Mutating a minibinder against a Bacteroidia endonuclease domain-containing protein

The starting design is a 69-residue minibinder that rests three strands and nearby loops against a largely positive surface of its target, an endonuclease domain-containing protein from Bacteroidia. All structures and binding outcomes here are computed predictions, not measurements.

The target, possibly one domain of a larger protein: MKYSEIKARASELRKNQTPSEKLLWQNLRKHKLIGKKFLRQHPIVYESRGNEHFFFVPDFYCAQVKLAVELDGKIHEKTIERDTHRDSILNSMGIRIVRINNEELMDMDSVLKRIELALKQ

The starting binder: MIALGGAYRATYEDGTTSDYYVTEIHYDEFPYATAVNDDGDELTLYFDDDLNVEDFSPDLDDVVSVVEL

Predicted complex (target, then binder):
Amino acid sequence: MKYSEIKARASELRKNQTPSEKLLWQNLRKHKLIGKKFLRQHPIVYESRGNEHFFFVPDFYCAQVKLAVELDGKIHEKTIERDTHRDSILNSMGIRIVRINNEELMDMDSVLKRIELALKQ
Amino acid sequence: MIALGGAYRATYEDGTTSDYYVTEIHYDEFPYATAVNDDGDELTLYFDDDLNVEDFSPDLDDVVSVVEL
Repeated sequence: MKYSEIKARASELRKNQTPSEKLLWQNLRKHKLIGKKFLRQHPIVYESRGNEHFFFVPDFYCAQVKLAVELDGKIHEKTIERDTHRDSILNSMGIRIVRINNEELMDMDSVLKRIELALKQ
Repeated sequence: MIALGGAYRATYEDGTTSDYYVTEIHYDEFPYATAVNDDGDELTLYFDDDLNVEDFSPDLDDVVSVVEL
């Protein structure tokens, strides 16, 4: 994907937040979780081959500690092997990923504790 | 043009405005800047190769437009 298309994709995602993204954002915005800044739908290019860029757009990203947070719906299981390869490259860049199922947001305190523990590592 | 101390006026849904000033510029995994108003609210600014703002992500979801001052 070209760099300009990545920007447009990220902009579209920011405009079309899911209810789960909105709920978690209310708890992350304004440095609410241990003073850390989270960005919404911030693209990360992890591999480039000429003008083709491979990228990841986490729902939330803390650049200070390179921590991505993803809210997973149940439906997108078919990409497990691609996610494993991508995750390996991201880990080599120092980027860690916390994955949270949308249903887990019913216990927001538990979710925020998981994210907090990851931020401290 | 994105620069430290650069000023941007945000307009909210109710028609009121707030001025934000760039405090940080980052080129890590993807370029962005952080701007802050007098109340401590933050506005993330995404910019093109000419340092013109092309998108924004506010802490407060009621921001409807952003204009460089």

The binder's F30, Y32 and Y46 gather around target H42, while its acidic side chains pair with target K7, R14, K30, K37 and R40. Every mutation is in the binder, and each variant is built from the current lead, initially this design.

We begin with D41Y and D59Q. Both aspartates meet target K30, D41 through a salt bridge. Is this variant predicted to improve on the current lead? No, it is a step backward. Both replacements lie against K30, but that bridge is gone, as is binder D61's to target R40. Losing two negative charges may be the cost.

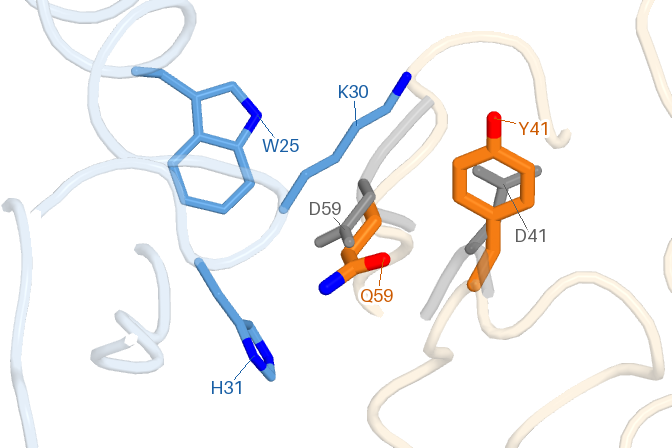
D59Q and D41Y near target W25, K30 and H31, with old side chains gray, new ones orange and target residues blue. Each close-up shows one of several predicted models, with close polar atoms joined by dashes; the text goes by what most predictions agree on, which may be fewer bonds.

Next come E42Q, P58D and D61Q. E42 pairs with target K37, while D61 and P58's backbone hold target R40. Is predicted binding better, or not? It is worse. Both glutamines find hydrogen bonds and D58 keeps the backbone bond, but these apparently do not repay two lost salt bridges.

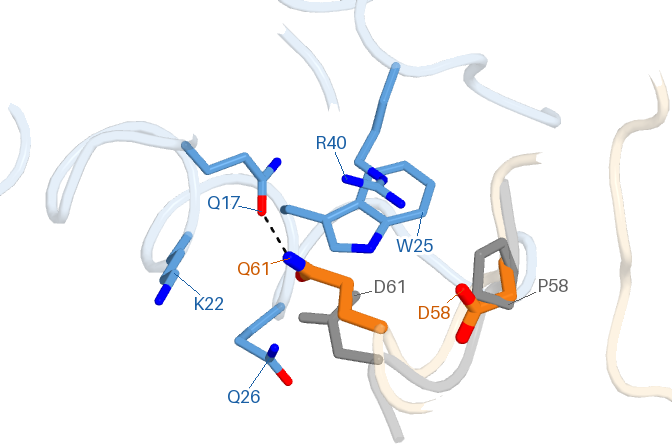
D61Q and P58D near target Q17, W25 and R40.

Consider D41G, D48E and D55N. D41 pairs with target K30, D48 grazes target K7, and D55 bonds to target S11 and R14. How would you describe the expected impact on binding? Strongly negative, most likely. G41 loses steady contact and N55 only brushes R14, so the broken charge pairs are plausible causes.

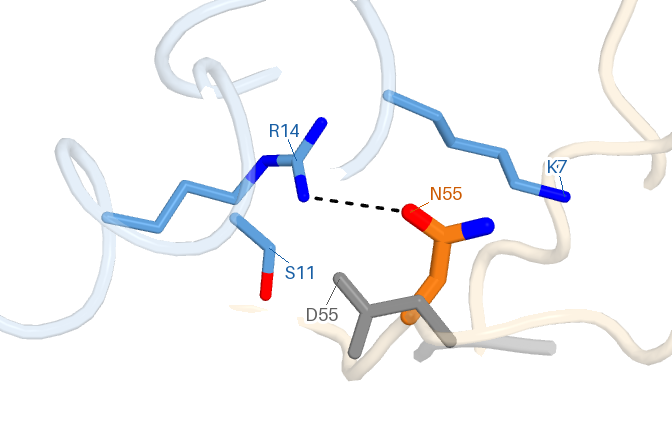
D55N beside target K7, S11 and R14.

E29D and Y46F alter a glutamate touching target I44 and Y61 and a tyrosine touching target R14 and H42. True or false: predicted binding weakens. False; it stays about level. D29 shifts to target Y3, and F46 stays on R14 without the hydrogen bond to H42, suggesting that bond is dispensable.

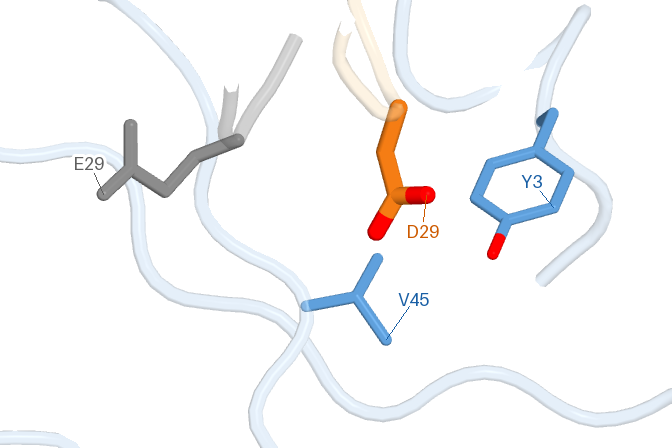
E29D near target Y3 and V45, with the old binder overlaid on the new pose.

E42D and E54V replace the partners of target K37 and K7, respectively. Any predicted binding penalty? None to speak of, and no bonus either. The shorter D42 still reaches target H31 and K37. V54 leans on K7 without a salt bridge, a loss that new hydrogen bonds elsewhere may offset.

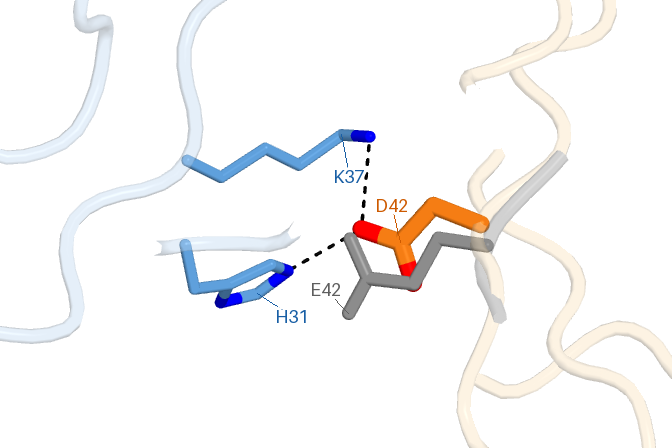
E42D beside target H31 and K37.

P58Y and L60Y put large rings where the backbone bonds to target R40 and a leucine skims target R29. Is that predicted to be deleterious to binding? Yes, it is. Y58 merely keeps the backbone bond and Y60 finds no lasting partner. The contacts do not explain the decline.

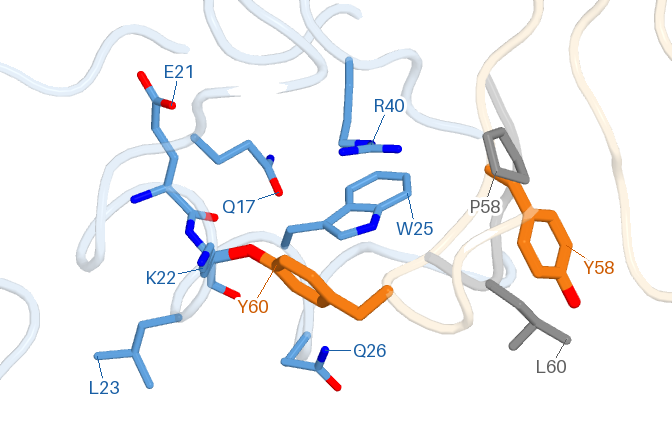
L60Y and P58Y near target W25, Q26 and R40, with the old binder overlaid on the new pose.

Now take Y32F, F47L and D59V. Y32 rests on target L39 and H42, F47 grazes target K7, and D59 meets target K30. Would you expect an improvement? The prediction is a large step backward, with no reliable bound arrangement. The lost hydroxyl, the lost charge or a disturbed fold could each contribute.

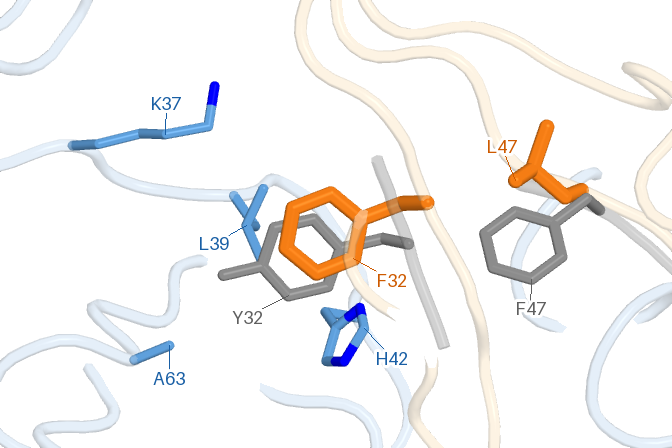
Y32F and F47L with target K37, L39, H42 and A63.

E29I, S57N and D59P change residues that touch target I44 and Y61, brush target R14 and R40, and meet target K30, respectively. Is modelled binding better, or not? It is worse. N57 gains hydrogen bonds to R40, but I29 moves to target Y3, P59 leaves K30, and binder F30 leaves target H42. The losses seem to outweigh the gains.

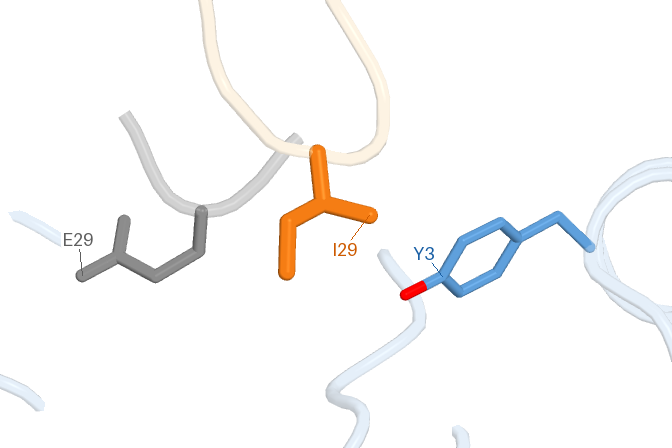
E29I near target Y3, with the old binder overlaid on the new pose.

Y46V and F47E remove neighboring rings, one lying on target R14 and H42, the other scarcely reaching target K7. What is the expected impact on binding? Very negative, most likely, as no dependable complex emerges. Valine may be too short to cover R14, and the new charge may unsettle the binder's strand.

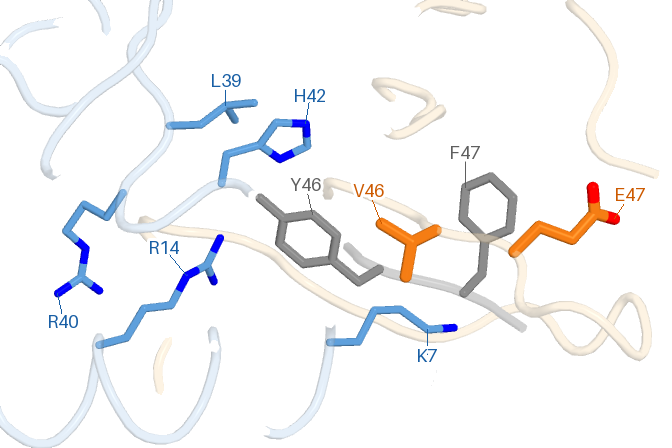
Y46V and F47E near target K7, R14 and H42.

Y32E, D48N and E54N replace the ring on target L39 and H42, an aspartate near target K7, and K7's salt-bridge partner. True or false: the binder is predicted to bind less well. True, far less well, and its placement becomes uncertain. A carboxylate probably suits the nonpolar L39 poorly, though the other mutations may share the blame.

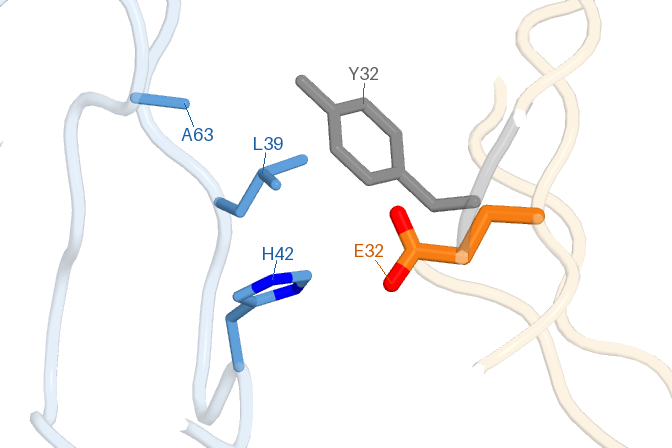
Y32E beside target L39, H42 and A63.

With E42N, F47W and D59Q, the old residues respectively hold target H31 and K37, graze target K7, and touch target K30. Any predicted binding penalty? Yes, a penalty. All three replacements make hydrogen bonds, but the salt bridge to K37 disappears, along with binder D41's to K30. Neutral bonds again seem a poor exchange here.

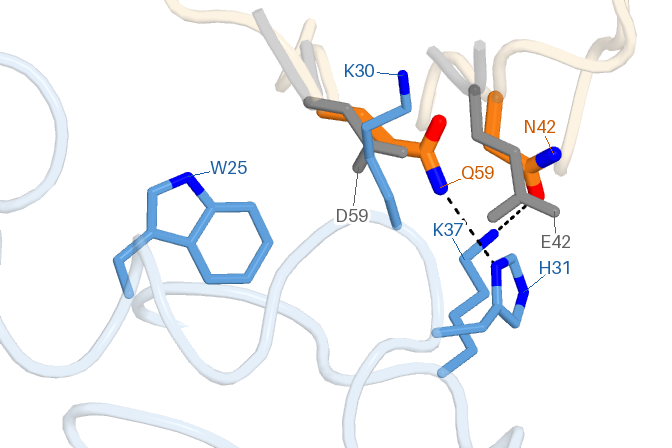
D59Q and E42N near target K30, H31 and K37.

E29R and E42W replace one acid on target I44 and Y61 and another on target H31 and K37. Is this deleterious to computed binding? Yes. Binder R29 settles on target Y3 and V45, W42 covers its site without a salt bridge, and binder Y46 leaves target H42. A less negative binder plausibly suits this positive surface less.

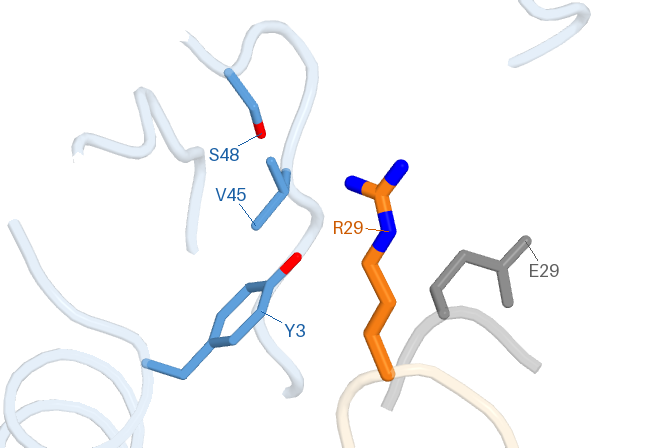
E29R near target Y3, V45 and S48, with the old binder overlaid on the new pose.

D41L, E42D and L60V alter the partners of target K30 and K37 and the leucine skimming target R29. Is this variant predicted to beat the current lead? Yes, it is an improvement, and all three mutations carry forward. L41 lies against K30, D42 keeps its salt bridge while nestling against K37, and binder T44 hydrogen-bonds to K37 too. Leucine may suit lysine's hydrocarbon stem, but no single mutation can be credited.

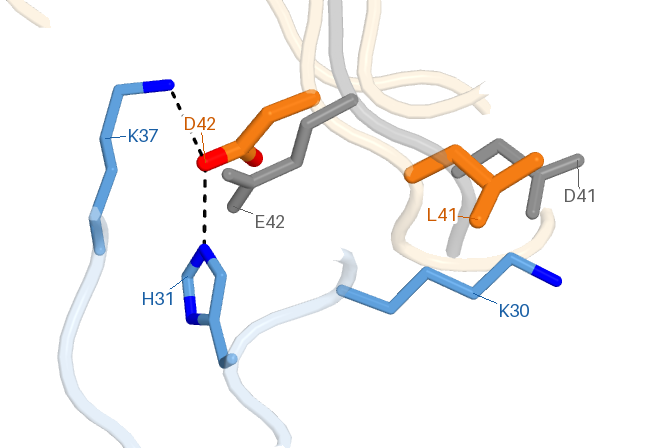
E42D and D41L beside target K30, H31 and K37.

Next are F30L, S57D and D59L. In the current lead, F30 touches target Y3, I6, K7, H42, P43 and V45, S57 brushes target R14 and R40, and D59 meets target R29 and K30. Is predicted binding better, or not? It is much worse. L30 retains only K7 and P43, and that lost packing may outweigh D57's new salt bridge to R40.

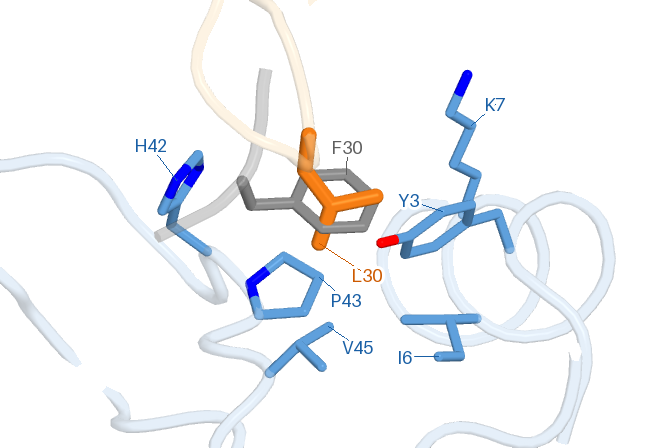
F30L among target Y3, I6, K7, H42, P43 and V45.

For E29D, D42L and F47M, the old residues bond to target V45 and Y61, target H31 and K37, and target K7, respectively. How would you describe the expected impact on binding? Negative, most likely. D29 moves to target Y3, M47 loses the backbone bond to K7, and L42 keeps contact without polar bonds. The missing acid at binder position 42 is again a suspect.

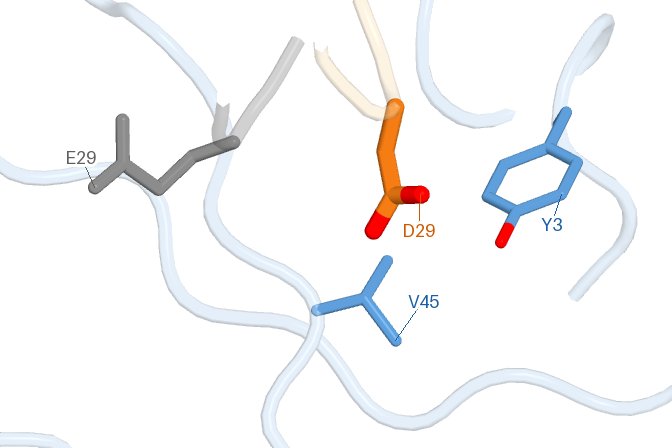
E29D near target Y3 and V45, with the old binder overlaid on the new pose.

Y46F and D50N remove a hydroxyl from a residue hydrogen-bonded to target R14 and H42 and neutralize a loop residue with no regular target partner. True or false: predicted binding falls below the current lead's. False; it improves, and both mutations carry forward. F46 stays on R14, while binder E29 trades target I44 and Y61 for packing on target Y3 and V45 and a hydrogen bond to Y3. That rearrangement may help, though either mutation could be responsible.

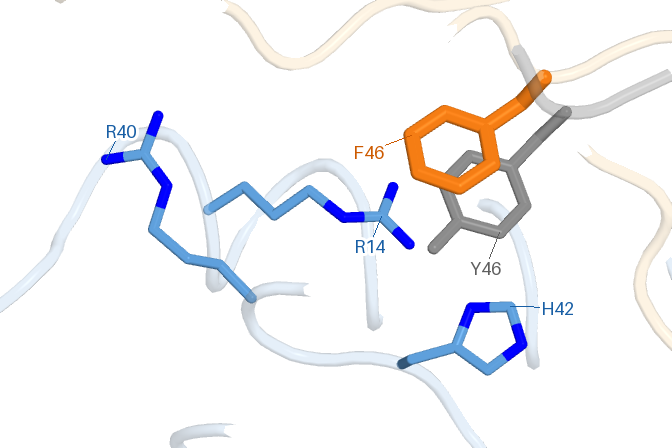
Y46F beside target R14, R40 and H42.

D42E and F46Y restore the original residues where aspartate holds target H31 and K37 and phenylalanine covers target R14. Any predicted binding penalty? Yes. E42 keeps the same partners and Y46 regains its hydrogen bonds, but binder E29 loses its bond to target Y3 and its packing there and on target V45. Since binder N50 remains, D42, F46 or both appear to matter.

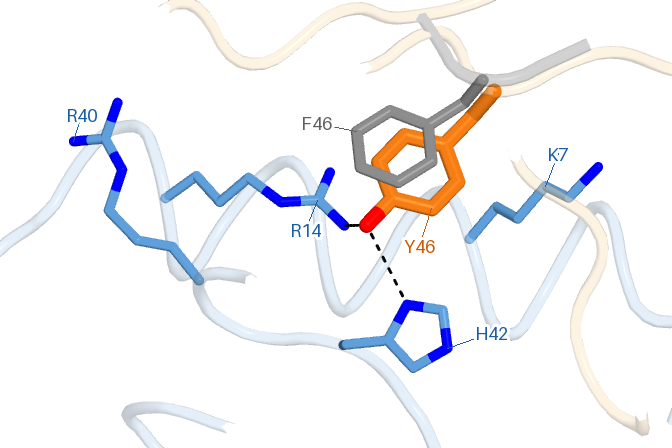
F46Y near target K7, R14, R40 and H42.

The best design overall carries D41L, E42D, Y46F, D50N and L60V. It has a confidently modelled interface and is predicted to bind far better than the start.

Its sequence: MIALGGAYRATYEDGTTSDYYVTEIHYDEFPYATAVNDDGLDLTLFFDDNLNVEDFSPDVDDVVSVVEL

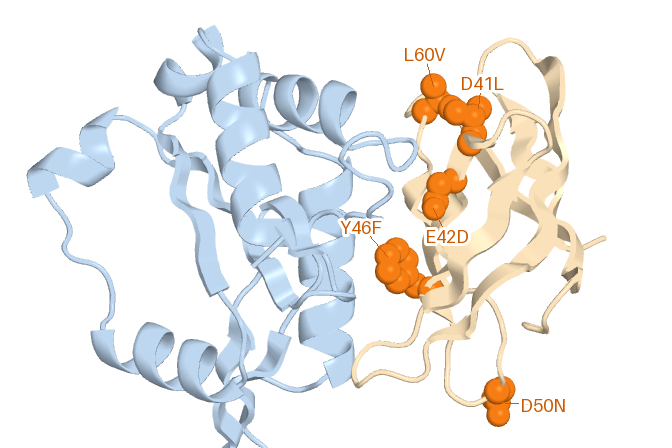
The final complex, with the target pale blue, the binder pale orange and side chains that differ from the start as orange spheres.

For this target, the predictions favor an aromatic center edged with acids. The binder's F30 fills the patch around target I6, P43 and V45, its Y32 covers target L39 and H42, and a ring at its position 46 lies on target R14, apparently needing no hydroxyl. Every variant that removes one of these rings fares far worse, although always alongside other mutations.

At the edges, the predictions favor an acid at binder position 42, perhaps best an aspartate, for target H31 and K37. They also favor keeping binder D55 for target S11 and R14, D61 for target R40, and D59 near target K30. Not every salt bridge seems necessary, since the binder accommodates leucine at 41 and valine at 54. They argue against trading the other acids for neutral residues, adding tyrosines at both 58 and 60, or assuming that an extra hydrogen bond makes a better design.